# Design review: a minibinder for a Bacteroidota HTH domain-containing protein

The target is an HTH domain-containing protein from a Bacteroidota bacterium.

Target sequence: MNQQQRELVERIGVINEKLGLQPVAARVNALLLVSEKNRLTFDEIQEELQVSKSSVSNAINLLLSTGQIDYITLPGERKRYFRTNIEKWPRLIERLMDFAVMYRNLFREMMEMRHDKDPDFIRSVEGLIDFINRLLEEVPRMLNEYNQNRN

Starting binder: SEEEEEEEREQYLQQAQNYKRVIEEALEEGDEEEALFVLNRFLQFVAFVEENSDDEELMDILLSILLFAFIKVFYYIYRRRR

Predicted complex (target, then binder):
């Protein structure tokens, strides 16, 4: 790993600490994201980070239990190869858009029932509905382009 | 047990609030790259909970928090590109 990659691991590690990970777990997660190999064994993680085996083991167990990493095994090998989970976002985006449709419809119903005349509140809700409608138009198009370019 | 399920639920909700807070702080500092990175991590976290929990009420809460964080990030980016 070159110096720029090591600096990126530290920067991502700091973000992971803000998210509540202890220092070693924060950097294991960052290392797996930055590493060119796409997957690392326990010993490779320990060697790269220069921390105790117990610290690496505790970090890996935490990250596995929270779904932030997973592992594979290769045929004929007993070693686990750890990797980060970054590929689930497109399916969740689709579900998120379905949820956005539900909220937009609920906001429309609420606005039809409302009899008060608070113009600031009305303007705010209408702005949110308009922005959700914009998202529902743009995001599926962007996701379709992403999937086509990935092939 | 019921107690273990309630503790797990509270931990998931606490983590969702952490994602939201870090995203909001990044946007206040104008750090678009950090906000997008953390939003991606938040998406992966919610997907994990969906696969590992049958709690539909929890999922509705998490999706609501995620949706509004998503809207905030992309509205910020949209305004800056105009």
């Amino acid at each position: 790993m070159n110096q720029q990659q090591r600096e990126l691991v530290e920067r991502i590690g700091v973000i992971n600490e803000k998210l509540g990970l202890q220092p070693v777990a924060a950097r294991v997660n960052a290392l797996l994201l930055v590493s060119e190999k796409n997957r690392l064994t326990f010993d490779e993680i320990q060697e790269e980070l220069q921390v105790s085996k117990s610290s690496v083991s505790n970090a890996i167990n935490l990250l596995l239990s929270t779904g932030q990493i997973d592992y594979i095994t290769l045929p004929g090998e007993r070693k686990r190869y750890f990797r980060t989970n970054i590929e689930k976002w497109p399916r969740l985006i689709e579900r998120l858009m379905d949820f956005a449709v539900m909220y937009r419809n609920l906001f429309r119903e609420m606005m039809e029932m409302r009899h008060d005349k608070d113009p600031d509140f009305i303007r705010s809700v209408e702005g949110l509905i308009d922005f959700i409608n914009r998202l529902l138009e743009e995001v599926p198009r962007m996701l379709n382009e992403y999937n086509q370019n990935r092939n | 047990s019921e107690e273990e399920e309630e503790e797990e639920r509270e931990q998931y909700l606490q983590q969702a609030q952490n994602y939201k807070r870090v995203i909001e702080e990044a946007l206040e500092e104008g750090d678009e790259e950090e906000a997008l990175f953390v939003l991606n991590r938040f998406l992966q976290f919610v997907a994990f909970v969906e696969e590992n929990s049958d709690d539909e009420e929890l999922m509705d809460i998490l999706l609501s928090i995620l949706l509004f964080a998503f809207i905030k990030v992309f509205y910020y980016i949209y305004r800056r590109r105009r």

All structures and outcomes here are computed predictions, and none has been checked by experiment.

## Helix 2 and the binder's C-terminal end

The first variant mutates binder asparagine 40 to leucine and tyrosine 78 to aspartate. Asn40 only grazes target Trp89, while Tyr78 rests against target Phe131 and hydrogen-bonds to Arg134. The variant scores above the starting design and becomes the incumbent. Leu40 now packs against Trp89, and Asp78 keeps Phe131 while forming a salt bridge with Arg134. Either the hydrophobic contact or the charge pairing could explain the gain.

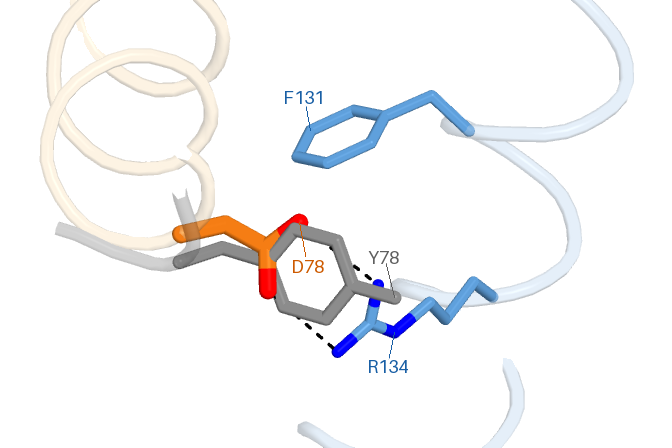
Binder tyrosine 78 to aspartate beside target Phe131 and Arg134, with the old side chain gray, the new one orange and target residues blue. Dashes in these pictures mark polar contacts in a single prediction; the text goes by what most predictions agree on, which may be fewer bonds.

Next come binder glutamate 34 to lysine and arginine 82 to lysine. Glu34 touches target Ile15 and pairs with Lys18; Arg82 lies near the like-charged target Arg134. Predicted affinity is lower, so the incumbent stays. Lys34 keeps Ile15 but puts a positive charge beside Lys18, and Lys82 still faces Arg134. The lost salt bridge plausibly contributes, with nothing here to offset it.

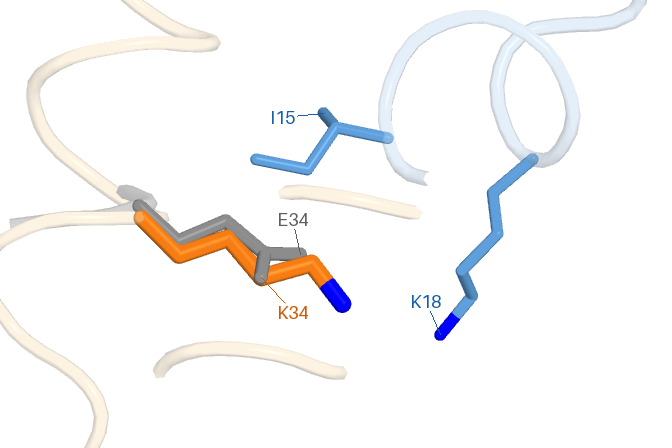
Binder glutamate 34 to lysine, with target Ile15 and Lys18.

Binder glutamate 50 to methionine, made alone, replaces a residue that forms salt bridges with target Arg91 and Arg95. It scores far below the incumbent. Met50 hardly reaches Arg95, and binder Leu40 and Leu43 lose target Trp89. The acid probably anchors this part of helix 2 in a way a neutral side chain cannot.

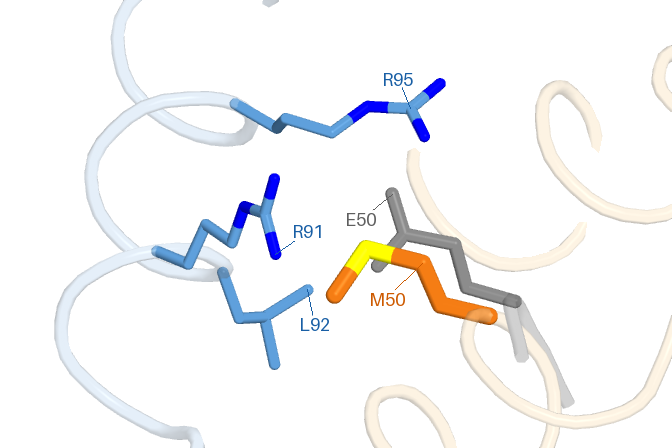
Binder glutamate 50 to methionine, with target Arg91, Leu92 and Arg95.

Binder Gln44 lies against target Asn85, Ile86 and Lys88, hydrogen-bonding to the backbone of the latter two. With glutamine 44 to asparagine, predicted affinity is higher, and the mutation is kept. Asn44 retains Ile86 and bonds to the backbone of target Lys88 and Trp89, while binder Asn18 gains target Leu19. The shorter side chain may seat helix 2 more comfortably against this stretch.

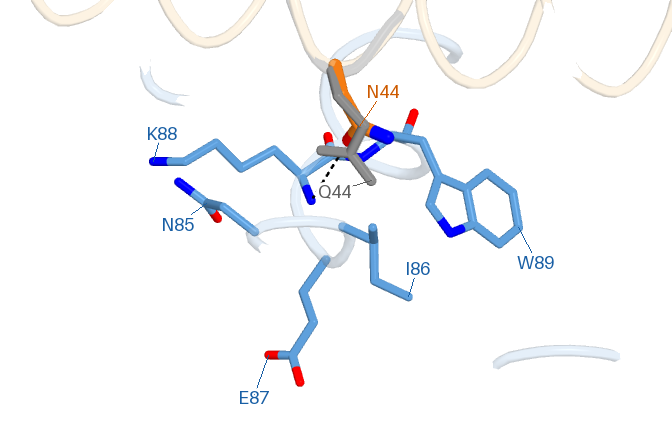
Binder glutamine 44 to asparagine, with target Asn85 through Trp89.

## The hydrophobic center and its flanks

Binder leucine 66 to phenylalanine enlarges a helix 3 residue that sits against target Leu96. Predicted affinity is much lower. Phe66 still meets Leu96, but binder Leu43 loses target Ile93 and binder Asn18 loses target Leu19. The ring is probably too bulky for this site and displaces other parts of the interface.

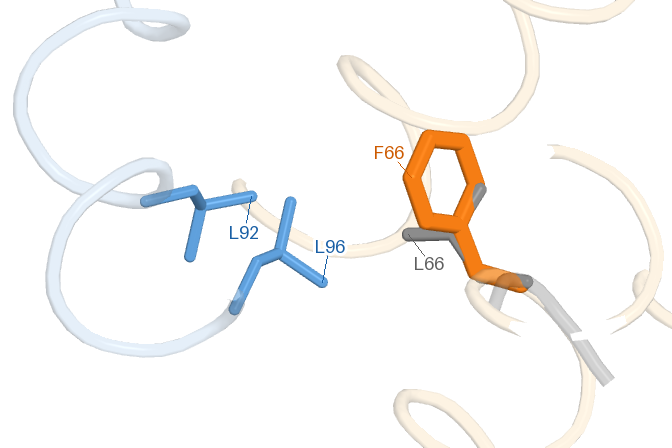
Binder leucine 66 to phenylalanine, with target Leu92 and Leu96.

Another variant pairs binder glutamate 34 to arginine with phenylalanine 37 to tyrosine. Glu34 bridges to target Lys18, and Phe37 nestles among target Ile12, Ile15 and Leu33. It scores about level with the incumbent, which stays. Arg34 brings like charge near Lys18, while Tyr37 keeps the ring's contacts and adds a hydrogen bond to target Asn16. A loss and a gain may cancel, though neither is isolated.

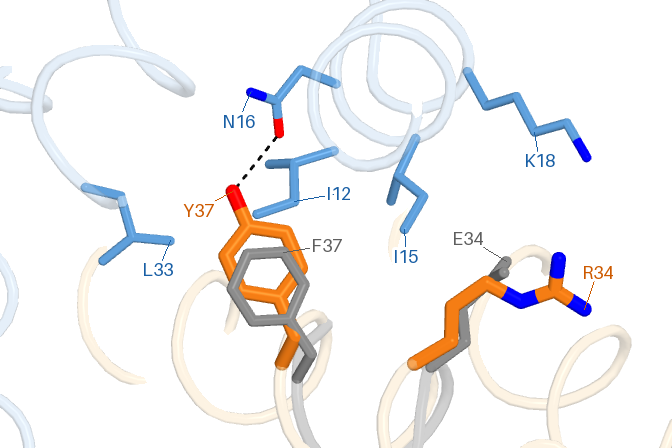
Binder phenylalanine 37 to tyrosine and glutamate 34 to arginine, with target Ile12, Ile15, Asn16, Lys18 and Leu33.

Binder asparagine 44 to isoleucine, phenylalanine 48 to leucine and leucine 66 to tryptophan come together. Asn44 bonds to the target backbone, Phe48 covers target Thr66 and Gly67, and Leu66 meets target Leu96. The result scores far below the incumbent. No reliable binding arrangement emerges, so new contacts cannot be read. Given the phenylalanine result, bulk at position 66 is a reasonable suspect, but the other mutations may contribute.

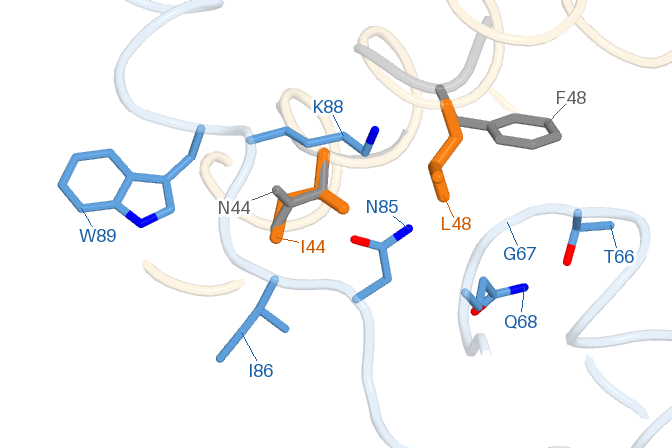
Binder phenylalanine 48 to leucine and asparagine 44 to isoleucine, superimposed on the incumbent's pose near target Thr66, Gly67, Ile86, Lys88 and Trp89.

On binder helix 3, phenylalanine 68 to tyrosine accompanies aspartate 78 to asparagine. Phe68 touches target Tyr103, and Asp78 engages target Phe131 and Arg134. Predicted affinity is essentially unchanged, and neither mutation is kept. Tyr68 has no consistent partner, while Asn78 hydrogen-bonds to Arg134. This suggests that position 68 contributes little and that a neutral polar group can serve at 78.

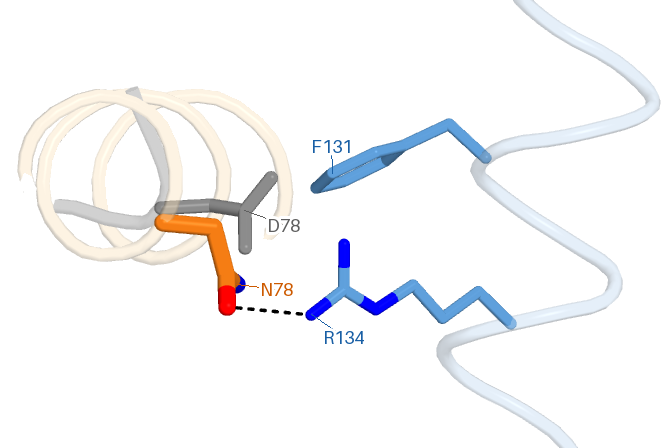
Binder aspartate 78 to asparagine, with target Phe131 and Arg134.

## The helix 2 face and neighboring helices

The next variant combines binder leucine 40 to isoleucine, phenylalanine 48 to tryptophan and glutamate 51 to aspartate. On the target, Leu40 contacts Trp89, Phe48 covers Thr66 and Gly67, and Glu51 pairs with Lys88. It scores above the incumbent and replaces it. Ile40 and Trp48 keep the same partners, while Asp51 bridges to both target Lys88 and Arg91. The added charge pairing is a plausible cause, though either hydrophobic mutation could also improve the fit.

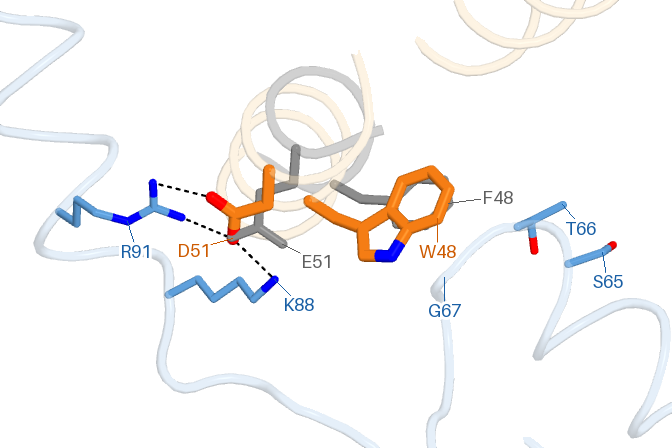
Binder phenylalanine 48 to tryptophan and glutamate 51 to aspartate, with target Thr66, Gly67, Lys88 and Arg91.

Binder asparagine 18 to arginine, on helix 1, joins aspartate 60 to phenylalanine and leucine 66 to alanine. Asn18 bonds to the backbone of target Leu19, Asp60 lies against target Phe99, and Leu66 touches target Leu92 and Leu96. Predicted affinity is higher, and all three carry forward. Arg18 touches Leu19 without the hydrogen bond, Phe60 reaches target Phe99 and Met102, and Ala66 retains Leu96. An aromatic ring likely suits that nonpolar patch better than an acid, although its share of the gain is unknown.

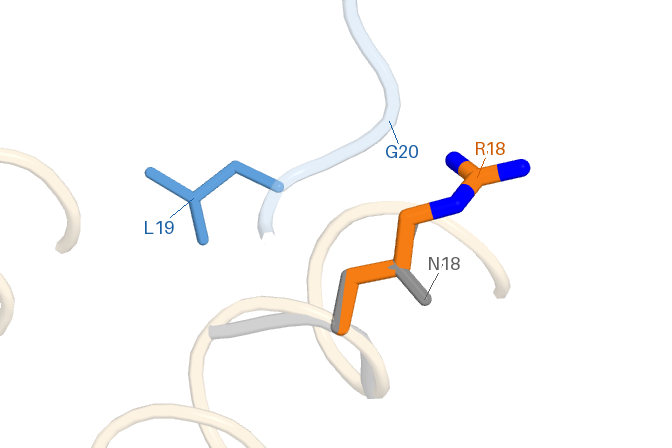
Binder asparagine 18 to arginine, with target Leu19 and Gly20.

Binder arginine 41 to leucine and leucine 43 to isoleucine are tried with alanine 66 to leucine. Arg41 hydrogen-bonds to target Asn16 and Asn29, Leu43 fits among target Trp89, Leu92 and Ile93, and Ala66 touches target Leu96. This variant scores below the incumbent. Leu41 only brushes the target, Ile43 loses Ile93, and Leu66 still meets Leu96. The missing hydrogen bonds and looser central packing may both count.

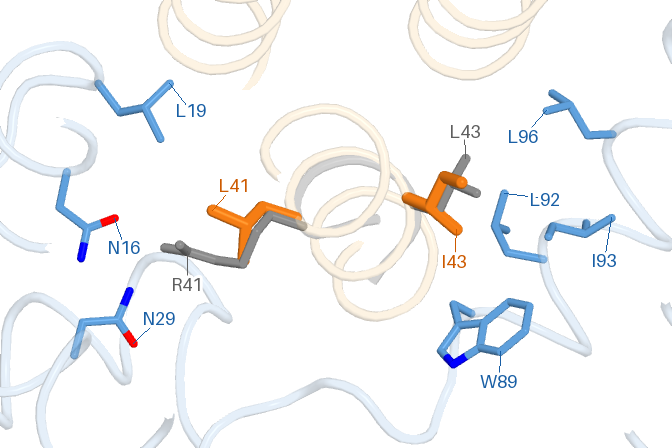
Binder leucine 43 to isoleucine and arginine 41 to leucine, with target Asn16, Asn29, Trp89, Leu92 and Ile93.

## The aromatic face of helix 3

Binder valine 38 to glutamate comes with phenylalanine 70 to isoleucine and aspartate 78 to leucine. Val38 skims target Ile15 and Leu19; Phe70 sits among target Ile93, Leu96, Met97, Leu135 and Val139; Asp78 pairs with target Arg134. Predicted affinity is far lower. Ile70 keeps only Val139, Leu78 has no lasting contact, and Glu38 remains marginal. Binder helix 2 picks up target Tyr146 and Arg150, suggesting a shifted pose, perhaps because the ring no longer fills its pocket.

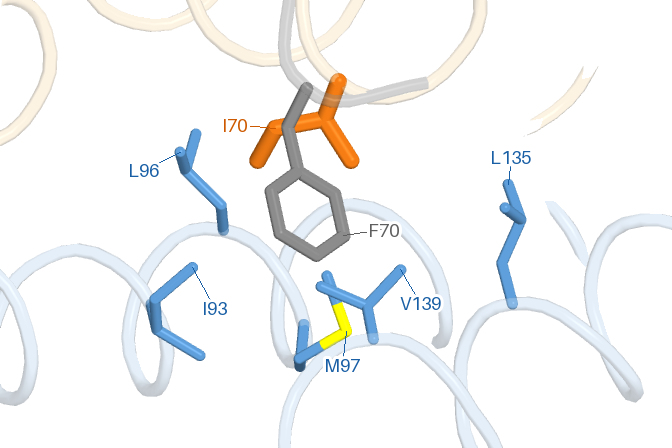
Binder phenylalanine 70 to isoleucine, with target Ile93, Leu96, Met97, Leu135 and Val139.

Binder phenylalanine 60 to tryptophan and phenylalanine 74 to leucine alter two rings, the first against target Phe99 and Met102, the second against target Phe131. The variant scores on a par with the incumbent and is not adopted. Trp60 adds target Tyr103 and Leu74 keeps Phe131, while binder Phe70 loses target Leu135. Both mutated sites seem to tolerate a different hydrophobic shape.

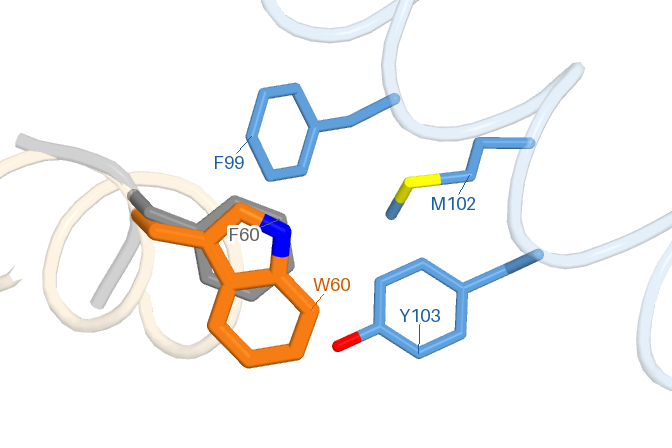
Binder phenylalanine 60 to tryptophan, with target Phe99, Met102 and Tyr103.

## Around target Trp89 and Leu92

Binder valine 38 to phenylalanine, leucine 43 to arginine and valine 46 to leucine all fall on helix 2. Val38 is at the fringe of target Ile15 and Leu19, Leu43 contacts target Trp89, Leu92 and Ile93, and Val46 also meets Leu92. The combination scores far below the incumbent. The binder cannot be placed with confidence, leaving no contacts to interpret. Burying a charge at position 43 is a likely problem, though the other two side chains also grow.

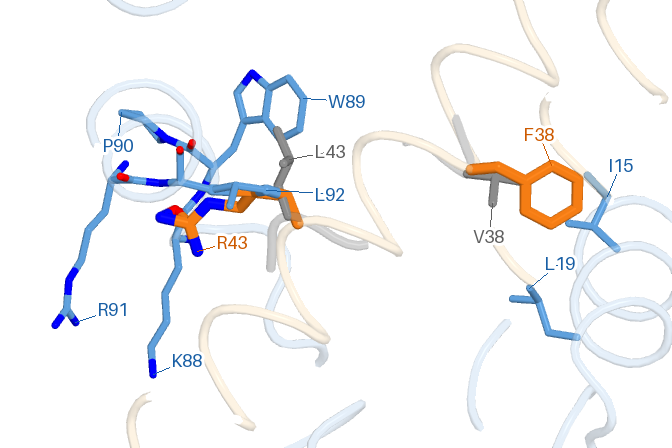
Binder leucine 43 to arginine and valine 38 to phenylalanine, with target Ile15, Leu19, Trp89 and Leu92.

Another variant carries binder glutamate 34 to tyrosine, alanine 47 to isoleucine and glutamate 50 to proline. Glu34 pairs with target Lys18, Ala47 touches target Lys88 and Leu92, and Glu50 bridges target Arg91 and Arg95. Its predicted affinity is much lower. Tyr34 and Pro50 form none of those salt bridges, Ile47 meets Leu92 and Arg95, and binder Ile40 and Leu43 lose target Trp89. The pattern echoes methionine at 50, and proline may also distort the helix.

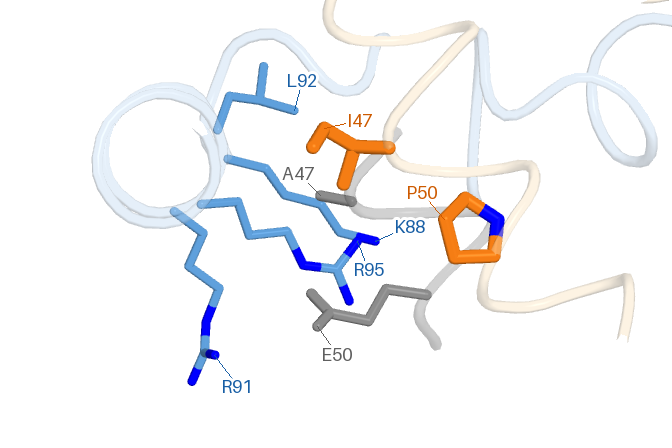
Binder alanine 47 to isoleucine and glutamate 50 to proline, with target Lys88, Arg91, Leu92 and Arg95.

Binder asparagine 44 to leucine is combined with tryptophan 48 to phenylalanine and phenylalanine 68 to isoleucine. Asn44 bonds to the backbone of target Lys88 and Trp89, Trp48 covers target Thr66 and Gly67, and Phe68 touches target Tyr103 and Phe107. Predicted affinity is about the same, so the incumbent stands. Leu44 lies against target Asn85, Ile86 and Leu92, Phe48 adds target Ser65, and Ile68 scarcely reaches Tyr103. New packing may compensate for the lost hydrogen bonds.

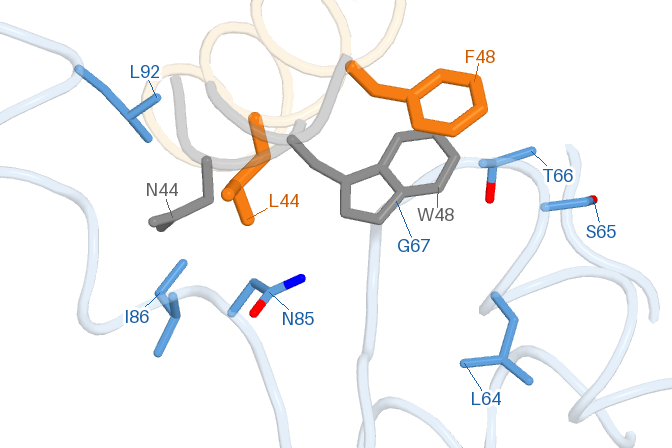
Binder asparagine 44 to leucine and tryptophan 48 to phenylalanine, with target Ser65, Thr66, Gly67, Asn85, Ile86 and Leu92.

## The whole interface

The best design is the incumbent established by the tenth variant. It scores far above the start, has a confidently predicted interface, and carries the new residues Arg18, Ile40, Asn44, Trp48, Asp51, Phe60, Ala66 and Asp78.

Final binder: SEEEEEEEREQYLQQAQRYKRVIEEALEEGDEEEALFVLIRFLNFVAWVEDNSDDEELMFILLSIALFAFIKVFYYIDRRRR

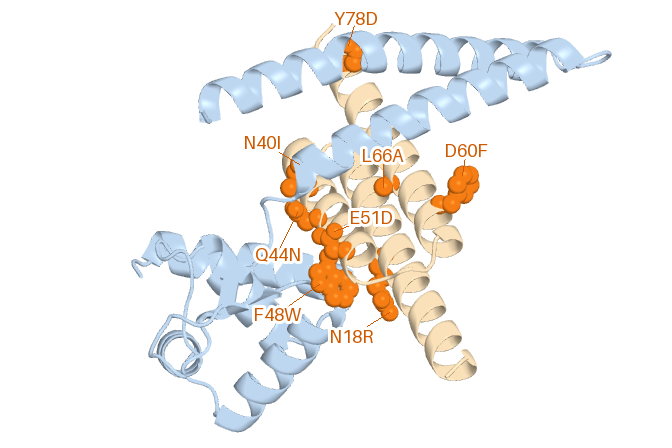
The final complex, with the target pale blue, the binder pale orange and side chains that differ from the start as orange spheres.

The predictions favor a hydrophobic center: binder Leu43 against target Trp89, Leu92 and Ile93, leucine or isoleucine at binder position 40, and binder Phe70 in the pocket around target Leu96 and Met97. They also favor an aromatic ring at binder position 60, over target Phe99 and Met102.

Around that center, they favor acids facing the target's basic residues, most clearly binder Glu50 opposite target Arg91 and Arg95. Support for binder Asp51, Glu34, the hydrogen-bonding Arg41 and a polar residue at 78 comes only from combined mutations, as it does for the hydrophobic positions above. At binder position 44, asparagine is preferred to glutamine and leucine appears tolerated, while 68 and 74 look permissive.

The predictions argue against an aromatic ring at binder position 66 and against removing the acid at 50. Less directly, they discourage a charge at 43 or a smaller side chain at 70.